# Side-chain swaps in a minibinder against the bacterial arginine repressor

A lone aspartate stands out in an otherwise largely nonpolar site on the bacterial arginine repressor, where it sits on a helix beside the edge of a β-sheet. The binder is a 72-residue miniprotein that meets this site with a strand and flanking helices. All structures and outcomes here are computed rather than measured, and real binding may differ.

Target sequence: MRKTKVERLDALRKLLSEKEVGDQIEITKLLKDLGFKVTQATISRDLLELGAARVSIRPGVHRYQIISEKNTADIRRRLEIAFRDSVESVNMSGNLMLIRTNPGAAAGVAHAFDQYGFQDVVGTVAGDDTILAVCSDEESCTVLRNKLLPILGNRF

Starting binder sequence: QSASLRALLNILKALQDLFPSDGGPDFKFPNPDEFKDPKSVFDAIEQFLDYAKKNGDFFFSFDLDKLRRLLQ

Predicted structure:
Amino acid sequence: MRKTKVERLDALRKLLSEKEVGDQIEITKLLKDLGFKVTQATISRDLLELGAARVSIRPGVHRYQIISEKNTADIRRRLEIAFRDSVESVNMSGNLMLIRTNPGAAAGVAHAFDQYGFQDVVGTVAGDDTILAVCSDEESCTVLRNKLLPILGNRF
Amino acid sequence: QSASLRALLNILKALQDLFPSDGGPDFKFPNPDEFKDPKSVFDAIEQFLDYAKKNGDFFFSFDLDKLRRLLQ
Repeated sequence: MRKTKVERLDALRKLLSEKEVGDQIEITKLLKDLGFKVTQATISRDLLELGAARVSIRPGVHRYQIISEKNTADIRRRLEIAFRDSVESVNMSGNLMLIRTNPGAAAGVAHAFDQYGFQDVVGTVAGDDTILAVCSDEESCTVLRNKLLPILGNRF
Repeated sequence: QSASLRALLNILKALQDLFPSDGGPDFKFPNPDEFKDPKSVFDAIEQFLDYAKKNGDFFFSFDLDKLRRLLQ
């Protein structure tokens, strides 16, 4: 059975998270051992697509690391900073939450909000200074409000 | 109206309010009151999101699988 590009990228992402590998020839070999038919050129393009960079972890030792990968605590902190720095007010109407931001800040705040990945949220729309967060029902929106309240307090 | 239909209609109405009525000659907003089933509202939302992505001054992030669950 032929393996897909999606399966290859998932395997590569897992490999980079689990191993200290800084050599594309070694990465190519490891993926071949997993059953992927790949060349070093394919791996080089895959690394760029994943946003991976070769970083120094100690003198003379390098590894490829996905630069956009973040742990849960870092994602929570970025959400808190984005909201505290840029959100002016929040209003609710049914299953909708309207988040007002400083001019030009809505896209960045929405990005941090989406990266956090609230289960209560179906989607977001961001303009220049406004984010519409959409929940599946009013109860989900109230749950979202309660999760944001410690961050935003009096801006509700 | 079912709870699913109400939630989907709220989404569609909010999206229409965010988009200027005279901003796009190639897109007509449907009248939300004419929809009677959740699937037709979902299809309208999907069409709007496709239009807005192509023409957008807006950034969108929708989980269509979560949205589709409202149909079930």

At the start, the binder's strand and the loop after it form backbone hydrogen bonds with target V122, T124 and A126. Each variant is made from the baseline, meaning the best design so far, and every swap is in the binder.

## I11→A

I11, in the binder's first helix, packs against target V134. The predicted verdict on a swap to alanine is destabilizing for binding, and I11 stays. The variant cannot be placed reliably on the target, plausibly because a methyl group leaves a gap over the valine.

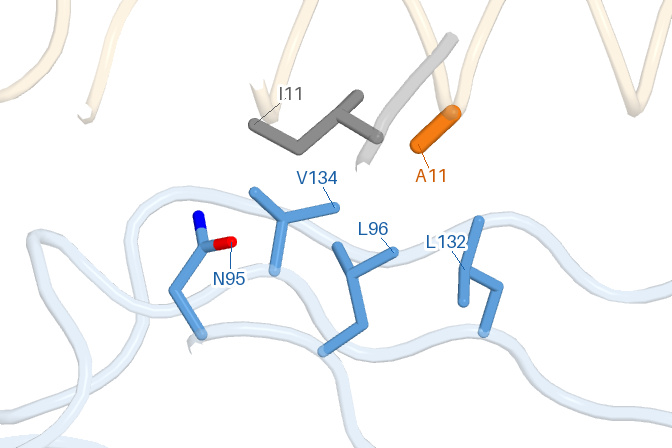
I11→A near target N95, L96, L132 and V134, with the old side chain gray, the new one orange and target residues blue. Here and below, any dashes link polar atoms that lie close in one sampled model; the text follows the consensus of the predictions, so the two can differ.

## L70→K

L70, in the third helix, rests against target S136. With lysine here, the binder is expected to bind about as strongly, so the baseline is unchanged. K70 still meets S136, and binder K66 gains a hydrogen bond to the backbone of target Q119. Lysine's long aliphatic stem may stand in for leucine.

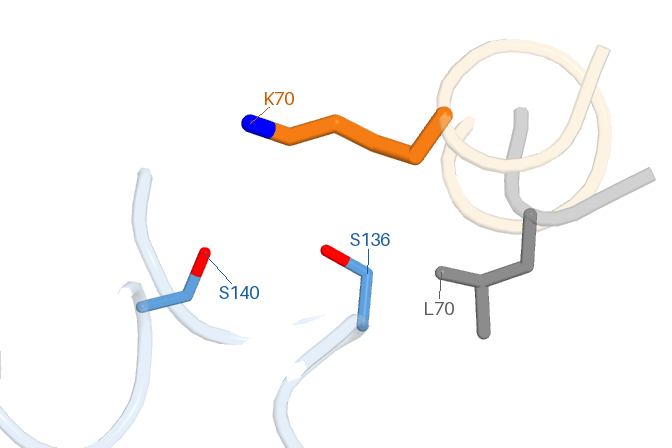
L70→K near target S136 and S140, with the old binder laid onto the new pose.

## F59→Y

F59, on the binder's strand, touches target A107 and pairs its backbone with target A126. The tyrosine form is predicted to perform better than the baseline and replaces it. Y59 keeps those contacts, adds packing against target A110, H111, D114 and A126, and hydrogen-bonds to D114. Elsewhere, binder F58 and F62 lose contact with target V125 and T124 respectively, and binder K66 loses its bond to the backbone of target V121. A ring that can also donate a hydrogen bond to the aspartate may explain the gain in this baseline.

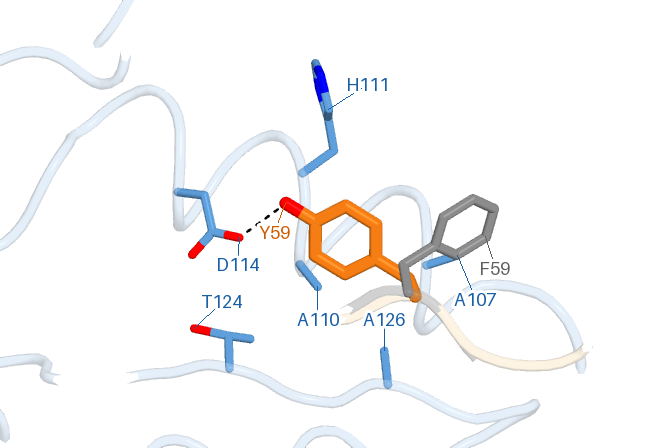
F59→Y near target A107, A110, H111 and D114, with the old binder laid onto the new pose.

## F62→Y

F62, further along the strand, covers target V122, G123, V125 and V134. With tyrosine, modelled affinity probably sinks below the baseline, and F62 is retained. No dependable bound arrangement emerges. The likely cost is burying a hydroxyl among valine side chains that cannot hydrogen-bond to it.

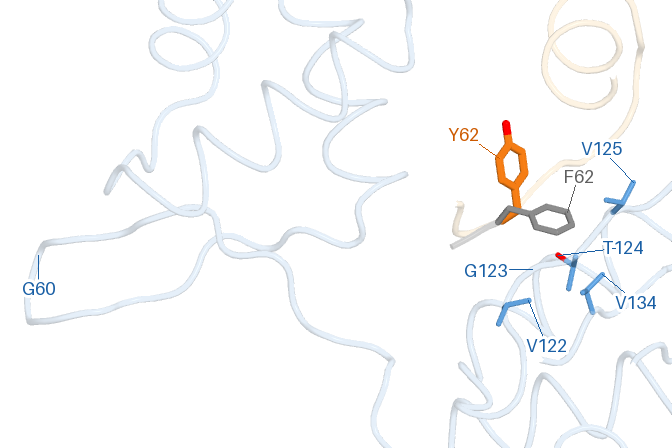
F62→Y with target V122, G123, V125 and V134.

## N10→Q

N10, in the first helix, hydrogen-bonds to target N95 and touches target L96. Predicted affinity goes down with glutamine, and the swap is dropped. The variant's position on the target is uncertain. Glutamine keeps the amide, but its extra methylene may carry that group past its partner.

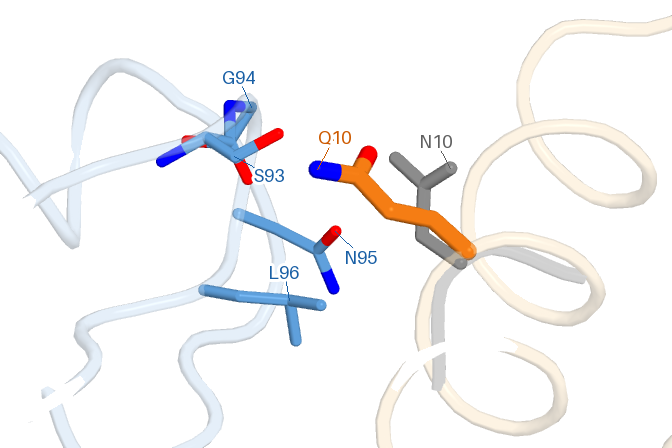
N10→Q near target S93, G94, N95 and L96, with the variant laid onto the earlier design's pose.

## A14→V and L70→Y

A14, in the first helix, faces target L132, while binder L70 meets target S136. Together, valine and tyrosine are computed to destabilize binding, and neither is kept. The complex is too uncertain to assign contacts. A branched valine might crowd L132, but the tyrosine could equally be responsible.

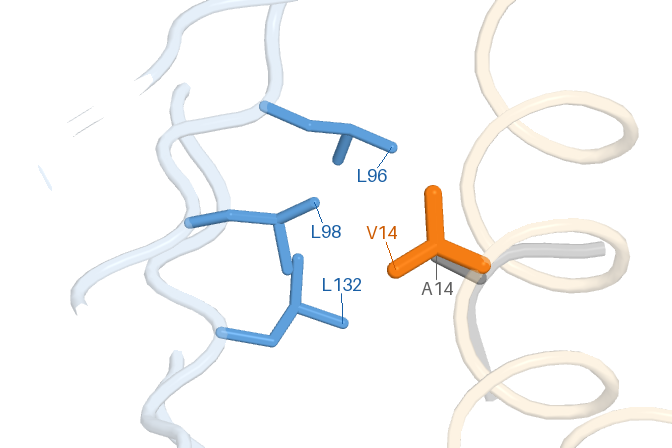
A14→V with target L96, L98 and L132.

## N10→S

This swap shortens N10, the binder's contact with target N95 and L96. If the binder carries serine here, it is expected to bind less strongly, so the baseline stands. The variant finds no well-defined placement. Serine can hydrogen-bond, but may be too short to reach N95 while covering L96.

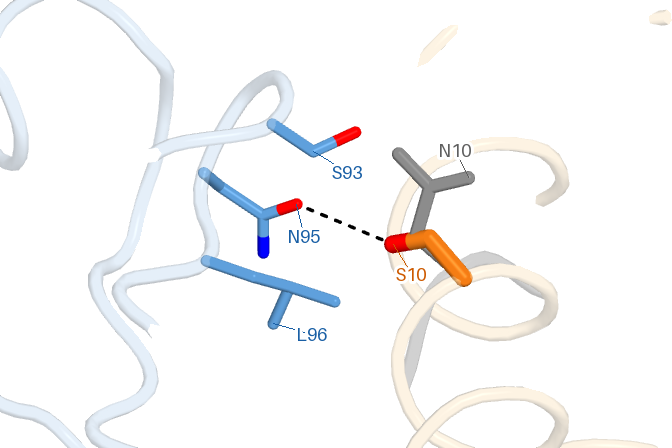
N10→S with target S93, N95 and L96.

## N10→D

Aspartate puts a carboxylate in place of the N10 amide, which bonds to target N95 beside L96. This form performs worse than the baseline in the prediction and is set aside. Its contacts cannot be assigned with confidence. Since the shape hardly changes, the loss may reflect the added charge or the missing hydrogen-bond donor.

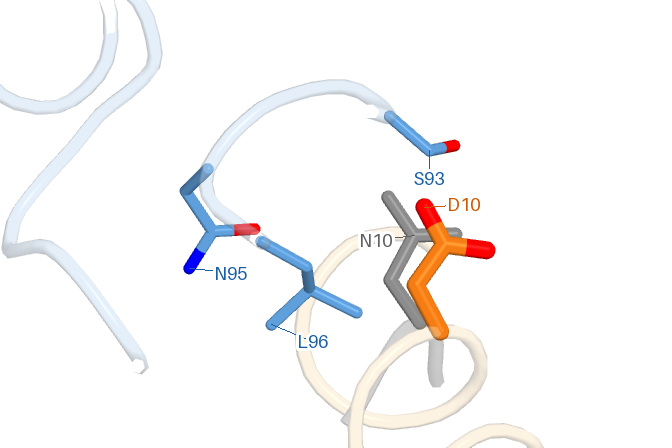
N10→D with target S93, N95 and L96.

## L15→Q

In the current baseline, L15 of the first helix lies against target V125. The glutamine variant's predicted affinity falls far below the baseline, and leucine remains. No reliable complex is obtained. A polar amide probably suits this hydrophobic sheet face poorly, and it may also disturb the binder's own core.

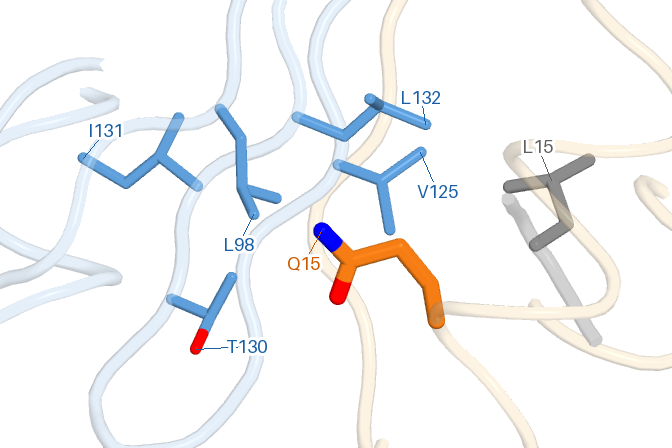
L15→Q near target L98, V125, T130 and L132, with the variant laid onto the earlier design's pose.

## S61→N

Binder S61, on the strand, pairs its backbone with target T124. In this baseline it also touches target P59 and hydrogen-bonds to the backbone of target G60. Computed affinity goes up with asparagine, and the variant becomes the baseline. N61 preserves the strand pairing but trades the loop contacts for packing and a hydrogen bond with target D114. The longer amide seems better placed to reach the aspartate.

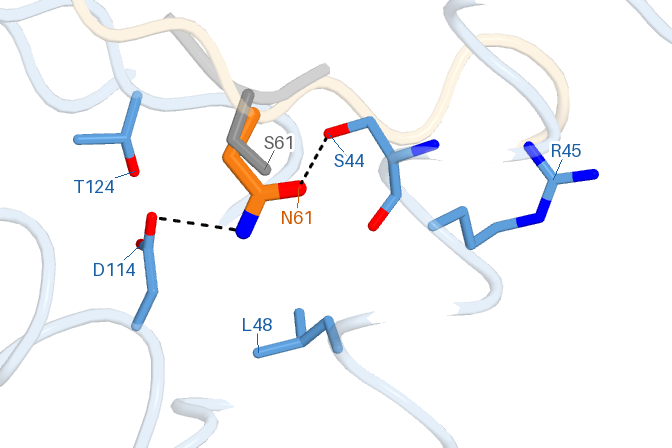
S61→N near target R45, L48, D114 and T124, with the old binder laid onto the new pose.

## D50→N

D50, in the binder's second helix, makes no consistent contact with the target. The swap to asparagine is predicted to be neutral for binding and is not carried forward. N50 is similarly unengaged, which suggests that this charge matters little to the interface.

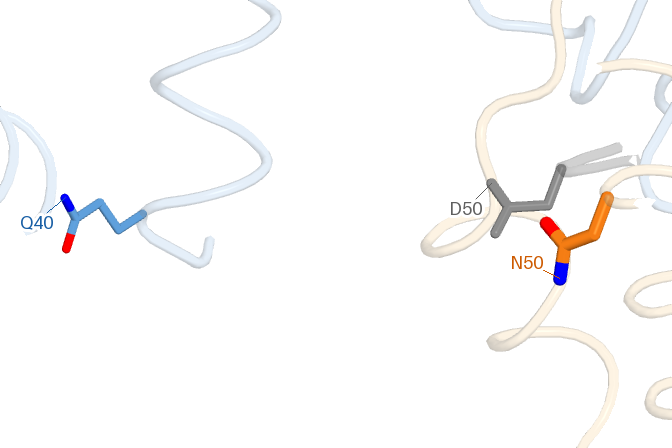
D50→N with target Q40.

## N10→F

Here an aromatic ring replaces binder N10 where it meets target N95 and L96. So edited, the binder is expected to bind far less strongly, and asparagine stays. The variant has no trustworthy docked position. Phenylalanine cannot supply the side-chain hydrogen bond and probably crowds the site. Taken with glutamine, serine and aspartate, it points to a need for a neutral amide of just asparagine's length.

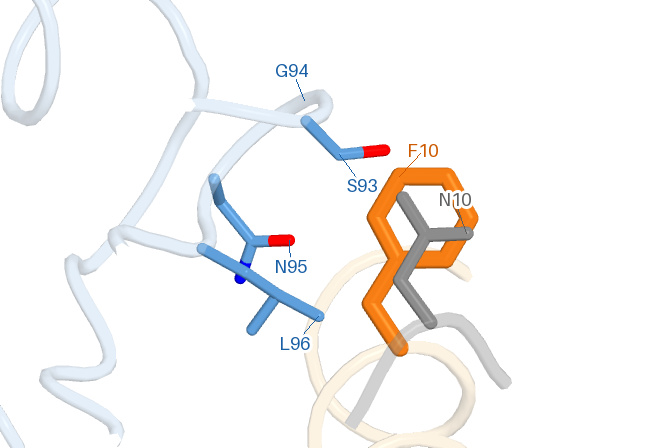
N10→F with target S93, G94, N95 and L96.

## A14→G

Glycine removes the methyl group that binder A14 sets against target L132. The glycine form is modelled to outperform the baseline and takes its place. G14 only grazes target L96 and L132, but binder N10 gains a hydrogen bond to the backbone of target S93, and binder L15 regains contact with target V125. Although glycine usually costs helix stability, here it may let the helix settle closer to the sheet. That reading also fits the earlier variant containing valine.

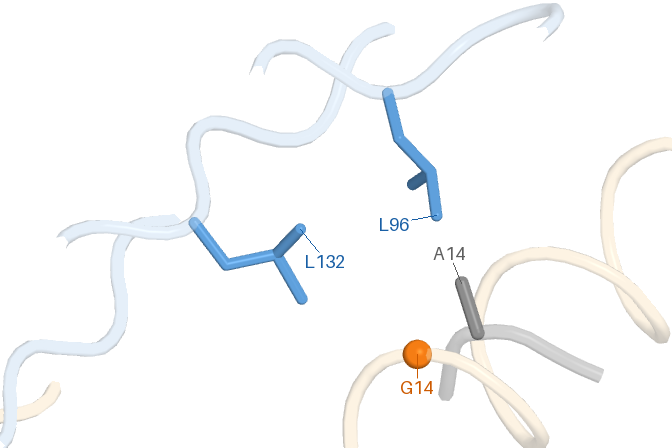
A14→G with target L96 and L132.

## F60→V and L70→M

Binder F60, on the strand, packs against target V125, and binder L70 against target S136. With valine and methionine, predicted affinity probably rises above the baseline, and both swaps are adopted. V60 and M70 keep the same partners, while binder Y59 adds contact with target T124. Valine favors strands and methionine is flexible, so either could improve the fit, but their effects cannot be separated.

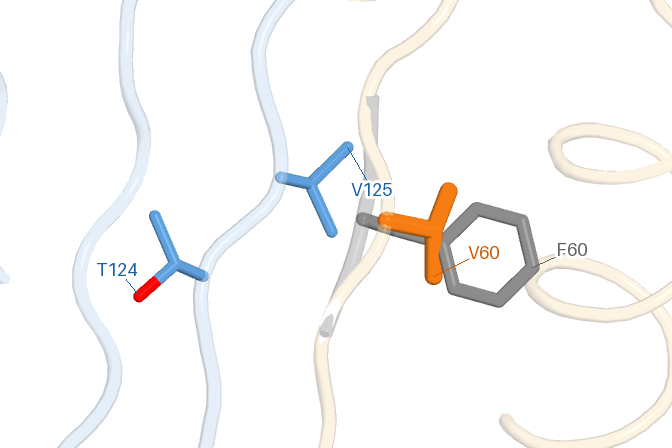
F60→V with target T124 and V125.

## D22→R

D22 lies in a binder loop with no lasting target contact. Computed affinity is about flat after the swap to arginine, and the baseline keeps D22. R22 finds no steady partner either, so the charge reversal is probably too remote to matter.

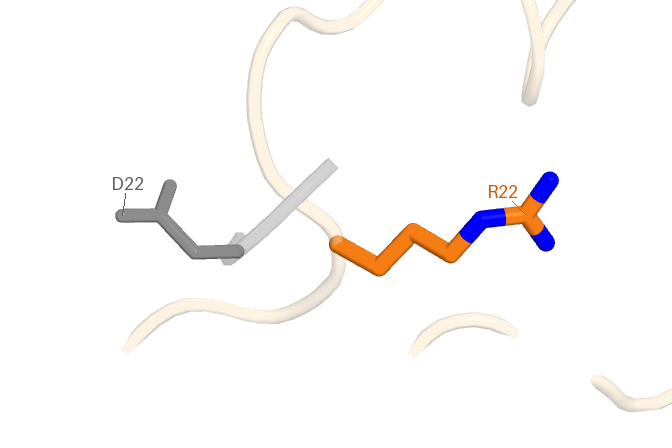
D22→R with the old binder laid onto the new pose and no target residue close enough to draw.

## Y59→F

Binder Y59 now touches target A107, A110, H111, D114, T124 and A126, and its side chain hydrogen-bonds to D114. The predicted verdict on restoring phenylalanine is roughly neutral for binding, so Y59 stays. F59 retains only the A107 contact and the backbone pairing with A126, while binder F58 recovers contact with target V125. The contacts do not readily explain so little change. Possibly binder N61, which also engages D114, makes the hydroxyl less useful than before.

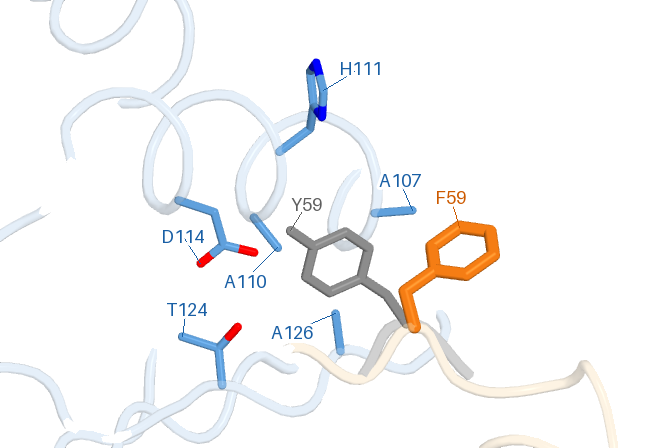
Y59→F with target A107, A110, H111, D114, T124 and A126.

## The resulting design

The best design carries F59→Y, S61→N, A14→G, F60→V and L70→M. It is predicted to bind far better than the starting binder, and its interface is modelled with confidence.

Final binder sequence: QSASLRALLNILKGLQDLFPSDGGPDFKFPNPDEFKDPKSVFDAIEQFLDYAKKNGDFYVNFDLDKLRRMLQ

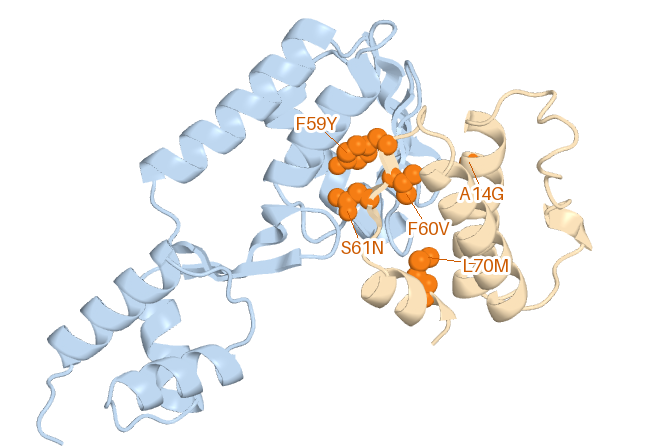
The whole final complex, with the target pale blue, the binder pale orange and the side chains that differ from the start as orange spheres.

## What this target wants from a binder

The predictions favor a binder whose backbone pairs with the target's sheet edge at V122, T124 and A126. Toward the target helix, they favor an aromatic ring at binder position 59 and asparagine at 61 to hydrogen-bond with target D114. Tyrosine at 59 helps early, although phenylalanine does about as well in the final context.

Over the hydrophobic face formed by target V122, V125, L132 and V134, the favored binder side chains are nonpolar: I11, L15 and F62, accompanied by the untested L18 and L67. The first helix fares best with asparagine at 10, beside target S93 and N95, and glycine at 14. Binder V60 and M70 are supported only as a pair.

The predictions argue against shrinking binder I11, adding polar groups at 15 or 62, changing the length or chemistry of N10, and combining valine at 14 with tyrosine at 70. Charge changes outside the interface, at binder positions 22 and 50, bring no expected gain.